Researcher: What surface does the binder cover? The target is an archaeal protein containing an RNA polymerase sigma factor 70 region 4 type 2 domain, and the binder is a 63-residue minibinder.

Target sequence: MKKQEEQDTAKHFNKARLQDDEDFQLFRILLNKLKERYHLPAADLINKLKQDISIPCSIFNKKLSPLETEVKYMKENLDYSYKKIAALLGRSDKTVWQAYKNAVKKLPEKLKAEETRYNIPVSALNTNLSILESTVTYLKDNYDLSYHDIGDIIQRDEKTIWTVHNRAKNKLKTAG

Starting binder sequence: SIAAEIREVRRRIRQVAADFLADLDRADRETGGDPEVVLAIFQFRGQQFMRLMAEKFRLRAQQ

This is the structural model for those sequences.
């Protein structure tokens, strides 16, 4: 048996191997359908893949729910339309509008998005999970944080974090 | 096992592809295919897809 010589990802992730990969072929088929269906330039599509849309965890607070916080951030700090926010979060326009309306009532001032090492890509939030569930799961999986640490980062108590993470794990098992 | 993890990642890749098509169908019905909405869907689902692809290749390198 080979000693823990980890295979170099660069040796296995080259252009020729990627182009032959069956899952990548699925992506290429989807890209072609998108370009044909909507007549979108390839440059626009590639630019969208390169954009870094992340939620700094510094915006979470006890006054707003995680959904309210993220919608307010996208609306006010990123200047996104309701339709774009709804698409990015996998929610209806009505849900996004209501979350924003409630957020402004509770906290009229623009969120302060201070620099932090803890950032959640928006793509991690569009799942069958609630926003809080997705946030806790991402932080647990990607930063090797304790439930106590996650609670401090997103301003929720440790018991809530534990409960939410277990709910998320159960939902992920049944969604398969 | 690493093999089981790869199977789960590939399952998630197929789910992202299905969700992407469903999102586009909904955008057509609800917005008439508004380019801003379609590009947001592509950005979100495309980035999910590329993350899962990278994870699949990382796991395969460990086999």
């Amino acid at each position: 048996m080979k000693k823990q010589e980890e295979q170099d990802t660069a040796k296995h992730f080259n252009k020729a191997r990627l182009q032959d990969d069956e899952d990548f072929q699925l992506f290429r088929i989807l890209l072609n359908k998108l370009k044909e269906r909507y007549h979108l330039p390839a440059a626009d599509l590639i630019n969208k893949l390169k954009q870094d849309i992340s939620i700094p965890c510094s915006i979470f607070n006890k006054k707003l729910s995680p959904l309210e916080t993220e919608v307010k951030y996208m609306k006010e700090n990123l200047d996104y339309s309701y339709k774009k926010i709804a698409a990015l979060l996998g929610r209806s326009d009505k849900t996004v509008w209501q979350a924003y309306k409630n957020a402004v009532k509770k906290l009229p001032e623009k969120l302060k998005a201070e620099e932090t090492r803890y950032n959640i890509p928006v793509s991690a939030l569009n799942t069958n999970l609630s926003i809080l569930e997705s946030t806790v799961t991402y932080l647990k999986d990607n930063y090797d944080l304790s439930y106590h640490d996650i609670g401090d980062i997103i301003q929720r108590d440790e018991k809530t974090i534990w409960t939410v993470h277990n709910r998320a794990k159960n939902k992920l098992k049944t969604a398969g | 096992s690493i093999a089981a993890e790869i199977r789960e990642v590939r399952r998630r890749i197929r789910q992202v592809a299905a969700d992407f098509l469903a999102d586009l169908d909904r955008a057509d019905r609800e917005t008439g295919g508004d380019p801003e909405v379609v590009l947001a869907i592509f950005q979100f689902r495309g980035q999910q897809f590329m993350r899962l692809m990278a994870e699949k290749f990382r796991l395969r390198a460990q086999q």

Modeller: Its two helices lie across a mostly helical surface. The target offers a hydrophobic stretch around Phe27, Leu30 and Leu34, with acidic Asp21, Glu22 and Asp23 at one end and Arg37 and Tyr38 at the other. The binder's second helix also reaches target Leu88 and Ser123. All structures and binding effects here are computed, not measured, and may be mistaken.

Researcher: Taking that binder as the working design, what happens with Leu24Lys in the first helix and Phe44Tyr in the second?

Modeller: The prediction is about level, so neither is kept. Lys24 gives up leucine's packing on target Leu34 and Tyr38 and puts a positive charge near Arg37. Tyr44 still touches target Leu88 and Ser123 and adds a hydrogen bond to Asn126. A loss and a gain may be cancelling.

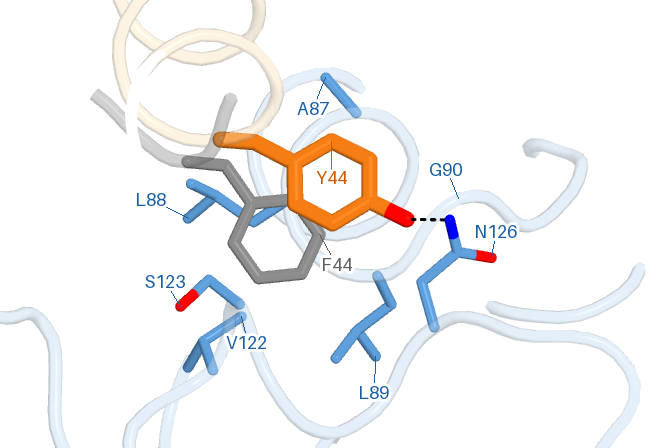
Phe44Tyr near target Leu88, Ser123 and Asn126, with the old side chain gray, the new one orange and target residues blue. These views use one predicted model apiece and draw its polar contacts as dashes; only those that persist from model to model count as bonds in the text.

Researcher: And Met53Phe, in the second helix?

Modeller: No real change is predicted, and methionine stays. The ring keeps contact with target Asp23 and Phe24 and trades Asp21 for Phe27, apparently an even exchange.

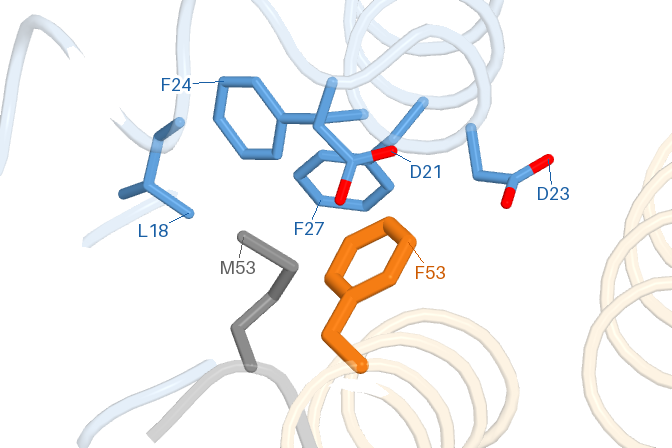
Met53Phe with target Asp21, Asp23, Phe24 and Phe27.

Researcher: What about Arg11Leu, in the first helix, with Phe44Gln?

Modeller: This mutant also ties in the prediction and is set aside. Leu11 loses arginine's contact with target Gly176. Gln44 keeps phenylalanine's neighbours and hydrogen bonds to the backbone of target Leu88, Val122, Ser123 and Leu125, suggesting that this site can do without an aromatic ring.

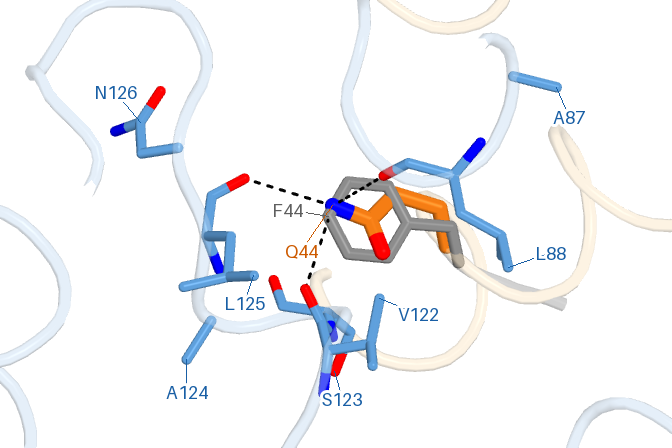
Phe44Gln among target Leu88, Val122, Ser123 and Leu125.

Researcher: How do Arg45Gln and Ala61Val fare, both in the second helix?

Modeller: They are expected to make little difference and are dropped. Neither position holds a steady contact with the target, before or after.

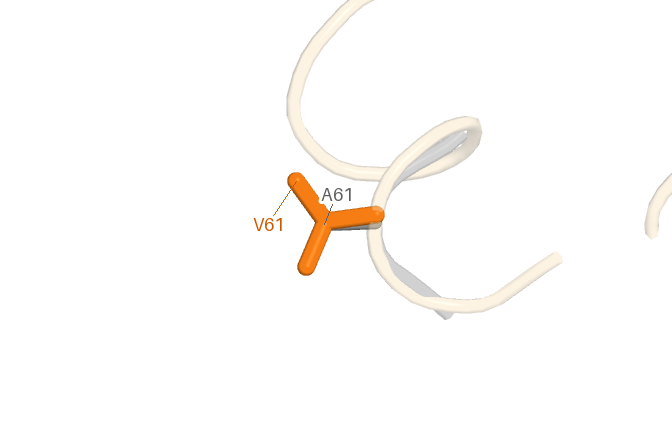
Ala61Val, with the old binder laid onto the new pose and no target residue near enough to draw.

Researcher: In the same helix, what do Phe42Ile and Arg51Pro do?

Modeller: They are expected to hurt badly and are discarded. Phe42 had nestled among target Phe27, Leu31, Leu34, Leu45, Lys48 and Leu49, while Arg51 touched Pro121 and hydrogen bonded to Ser123. The mutant cannot be placed reliably on the target. Isoleucine may underfill the pocket, and proline, lacking a backbone amide hydrogen, may break the helix. Either could be responsible.

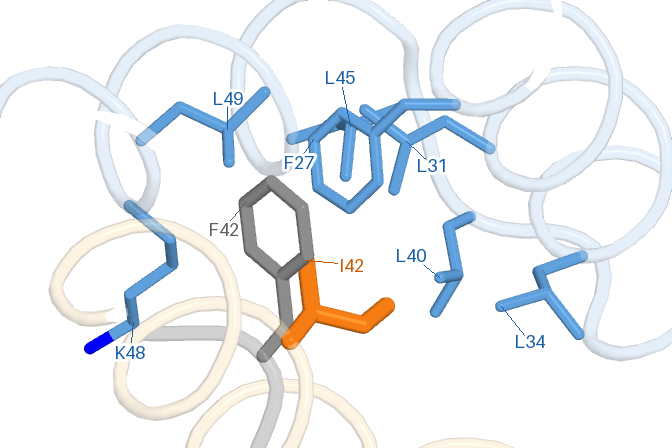
Phe42Ile with target Phe27, Leu31, Leu34, Leu45 and Leu49.

Researcher: What about Arg10Leu, in the first helix?

Modeller: It comes out roughly even in the prediction, so arginine stays. Salt bridges to target Glu22 and Asp23 disappear, and leucine only grazes Asp23. Those bridges may be worth little, or a new one between binder Glu36 and target Lys84 may compensate.

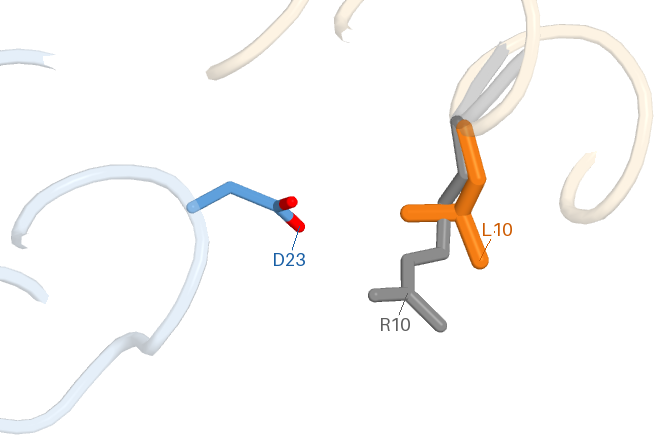
Arg10Leu near target Asp23, with the old binder laid onto the new pose.

Researcher: And Thr31His, late in the first helix, with Met53Leu?

Modeller: This mutant comes out ahead in the prediction and becomes the working design. Thr31 had no lasting target contact, whereas histidine rests against Lys83 and hydrogen bonds to Asp93. Leu53 keeps target Asp23 and Phe24 and exchanges Asp21 for Phe13, a natural partner for a hydrocarbon side chain. Binder Asp34 also gains a salt bridge to target Lys83. Either mutation, or both, could account for the gain.

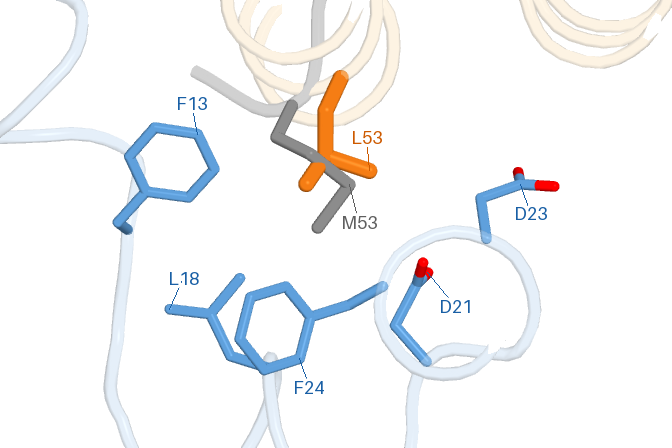
Met53Leu with target Phe13, Asp21, Asp23 and Phe24.

Researcher: What comes of Val38Phe and Leu39Ile, early in the second helix?

Modeller: The pair falls behind in the prediction and is left out. Ile39 touches target Leu40 and Lys48 as leucine did. Phe38 keeps target Tyr38 but loses Leu34, and binder Asp25 loses its salt bridge to target Arg37. The bulky ring may disturb this corner, though isoleucine could share the blame.

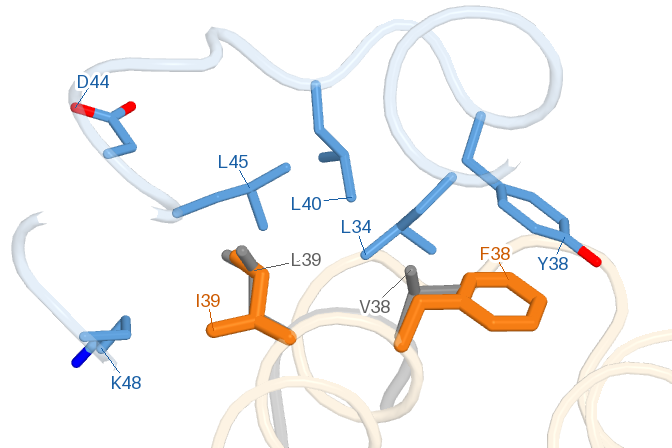
Leu39Ile and Val38Phe near target Leu34, Tyr38, Leu40 and Lys48.

Researcher: And Leu24Val with Val38Lys?

Modeller: These are expected to hurt, so the working design stands. Both original residues lay against target Leu34 and Tyr38, and both replacements reach only Tyr38. Leu24's backbone hydrogen bond to Tyr38 also goes. Shortening one side chain while charging the other plausibly weakens their shared hydrophobic patch.

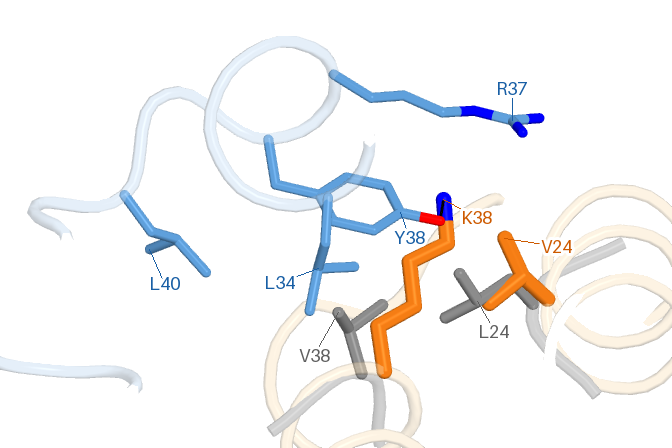
Leu24Val and Val38Lys beside target Leu34, Arg37 and Tyr38.

Researcher: How about Leu24Pro with Glu36Asn, at the start of the second helix?

Modeller: That mutant lands far behind in the prediction and is dropped. Pro24 still contacts target Tyr38 but swaps Leu34 for Arg37. Glu36 had brushed target Ser81, Lys83 and Lys84; asparagine holds none of them, and binder Asp34 loses its bridge to Lys83. Proline may strain the first helix, and removing an acid beside two lysines may add to the cost.

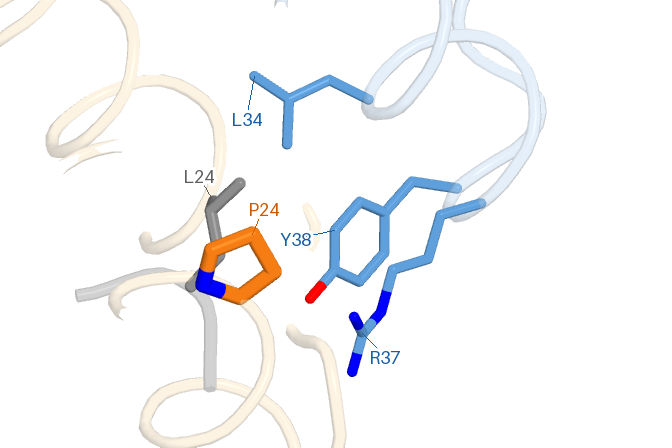
Leu24Pro near target Leu34, Arg37 and Tyr38, with the old binder laid onto the new pose.

Researcher: What does Ile41Val do, in the second helix?

Modeller: It is expected to help and joins the working design. Valine is one carbon smaller and touches target Ala87 just as isoleucine did. Elsewhere contacts are only lost, so they do not explain the improvement.

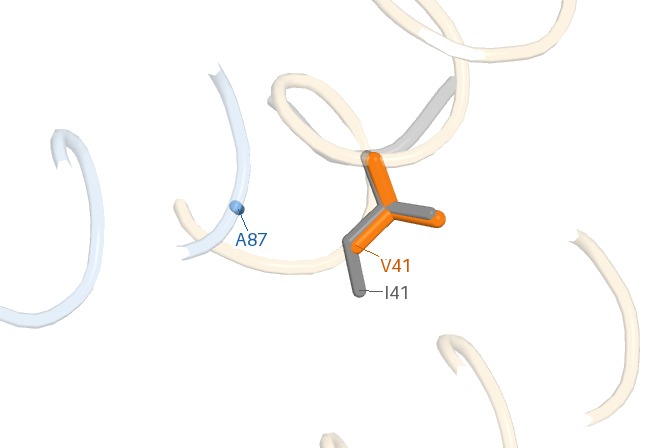
Ile41Val next to target Ala87.

Researcher: And Arg12Met in the first helix with Lys56Leu in the second?

Modeller: The prediction puts them behind, and neither is kept. Arg12 only skimmed target Asn126 and Leu172, and methionine makes no stable contact. Lys56 formed salt bridges with target Asp21 and Asp23, whereas leucine merely leans on Asp23. Losing that charge pairing is the likelier cause, though it is not isolated.

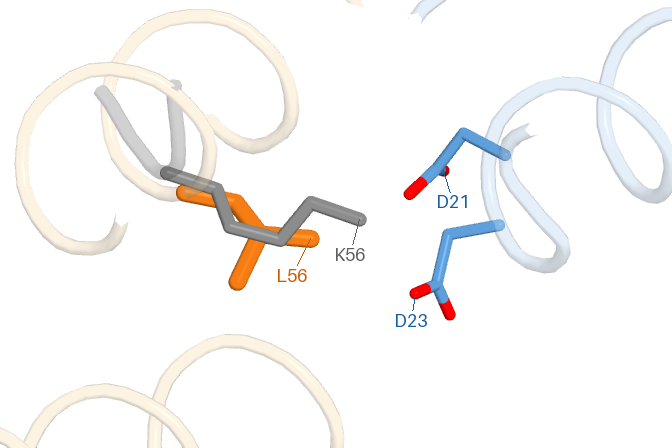
Lys56Leu facing target Asp21 and Asp23.

Researcher: What about Asp28Asn, in the first helix, with Val38Ala?

Modeller: The predicted result is much the same, so both are passed over. Asn28 keeps the hydrogen bond to target Tyr38 but loses the salt bridge to Arg37. Ala38 retains target Tyr38 without Leu34. Losing Leu34 from this position therefore seems insufficient to explain the earlier setbacks; bulk, charge or the accompanying mutations may matter more.

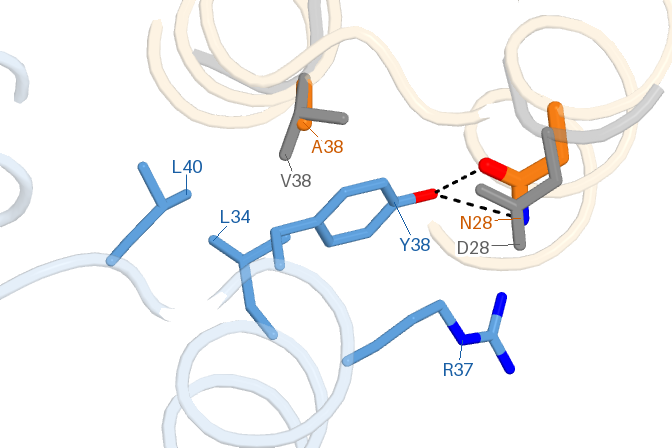
Val38Ala and Asp28Asn near target Leu34, Arg37 and Tyr38.

Researcher: How do Phe44Val and Phe49Tyr fare, both in the second helix?

Modeller: Together they come out ahead in the prediction, and both are carried forward. Phe44 in the working design touched target Leu88, Leu89, Gly90 and Val122; the smaller valine meets Leu88, Ser123 and Asn126. Tyr49 lets go of target Leu26, stays against Asp23 and Phe27, and hydrogen bonds to the Asp23 backbone, a good use of a hydroxyl where a hydrophobic surface turns polar. Binder Arg45 now hydrogen bonds to target Asn126, and binder Glu36 engages Ser81 and Lys83. The credit cannot be divided between the mutations.

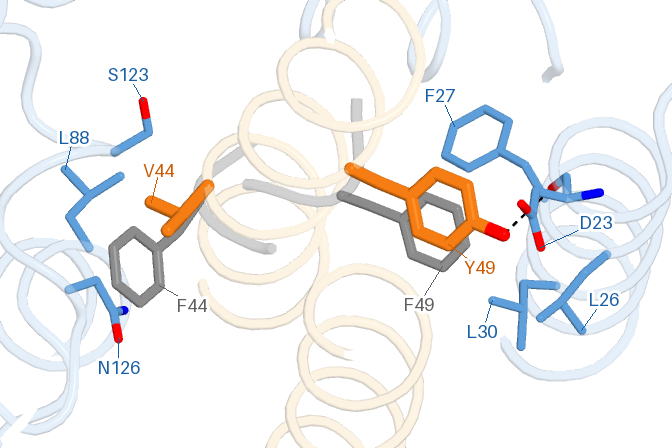
Phe44Val and Phe49Tyr with target Asp23, Phe27, Leu88, Ser123 and Asn126.

Researcher: And Pro35Lys, where the second helix begins?

Modeller: It is predicted to be neutral, and proline remains. Lysine turns a glancing touch on target Leu40 into fuller packing, without evident benefit.

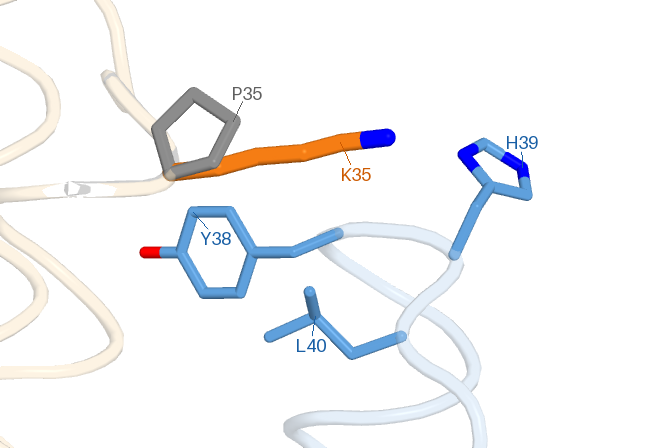
Pro35Lys near target Tyr38, His39 and Leu40.

Researcher: What happens with Arg11Asn and Val38Ile?

Modeller: The prediction hardly moves, and neither is adopted. Asn11 loses arginine's hydrogen bond to the target Ala175 backbone and its contact with Gly176. Ile38 keeps target Leu34 and Tyr38 and adds Leu40, so a slightly larger aliphatic residue appears to fit.

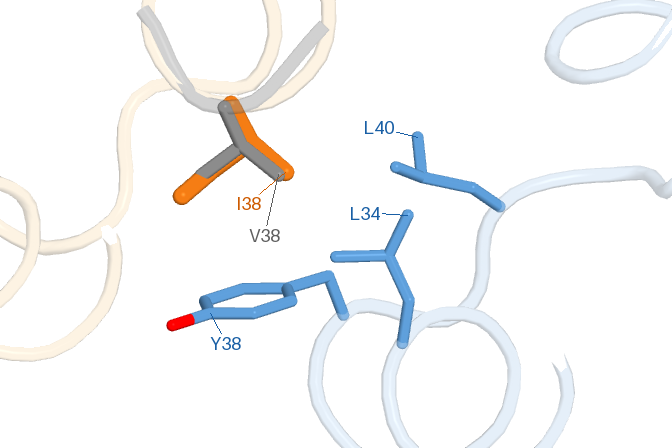
Val38Ile with target Leu34, Tyr38 and Leu40.

Researcher: And Arg12Gln on its own?

Modeller: It is expected neither to help nor to hurt, and arginine stays. Neither side chain holds onto the target here. That tolerance fits the idea that Lys56Leu caused the setback when it came with Arg12Met.

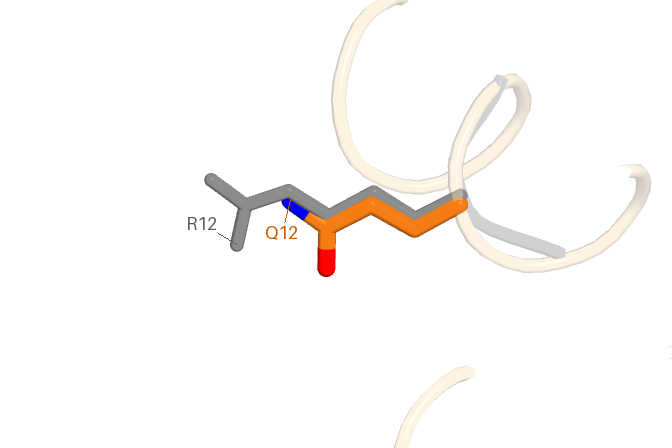
Arg12Gln, with no target residue close enough to be drawn.

Researcher: What about Asp28Glu?

Modeller: It draws level in the prediction and is not taken up. The longer acid preserves the salt bridge to target Arg37 and the hydrogen bond and packing with Tyr38, so it seems to do the same job.

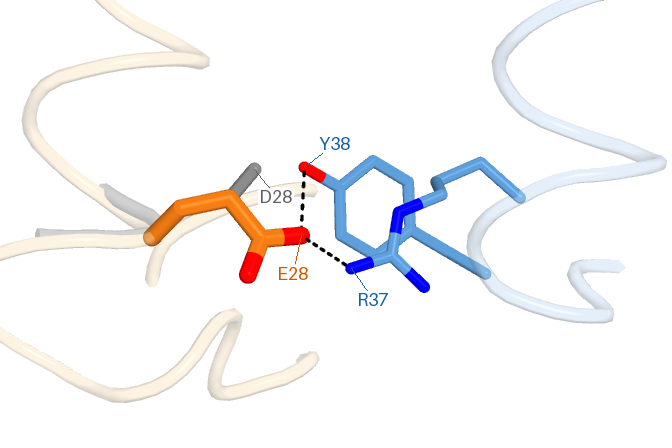
Asp28Glu with target Arg37 and Tyr38.

Researcher: Which design is best overall?

Modeller: The one carrying Thr31His, Ile41Val, Phe44Val, Phe49Tyr and Met53Leu, which comes out far ahead of the start in the prediction.

Final binder sequence: SIAAEIREVRRRIRQVAADFLADLDRADREHGGDPEVVLAVFQVRGQQYMRLLAEKFRLRAQQ

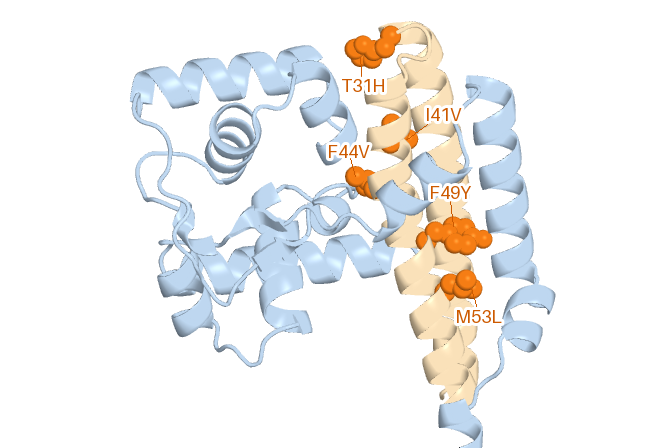
The final complex, with the target pale blue, the binder pale orange and side chains that differ from the start as orange spheres.

Researcher: So what does this target want from a binder?

Modeller: The predictions favor a hydrophobic centre with matched polar edges. Binder Phe42 fills the pocket around target Phe27, Leu31 and Leu45, while binder Phe20, Leu21, Leu24 and Val38 cover target Leu30, Leu34 and Tyr38. Position 38 appears to suit small or medium aliphatic residues. Valine is favored at 41, and the combination of Val44 and Tyr49 does well, as does His31 with Leu53.

At the edges, the favored design sets Lys56 and Arg60 against the target's acidic patch, Asp25 and Asp28 against target Arg37, and His31, Asp34 and Glu36 around target Lys83. Binder Gln43, Gln47 and Gln48 hydrogen bond to the target backbone. Not every charge seems necessary, since binder positions 10, 11, 12 and 28 tolerate neutral replacements.

The predictions argue against proline within the helices, a smaller residue at 42, an aromatic or charged residue at 38, and removing the positive charge at 56. Each of those warnings comes from paired mutations, so it remains an inference.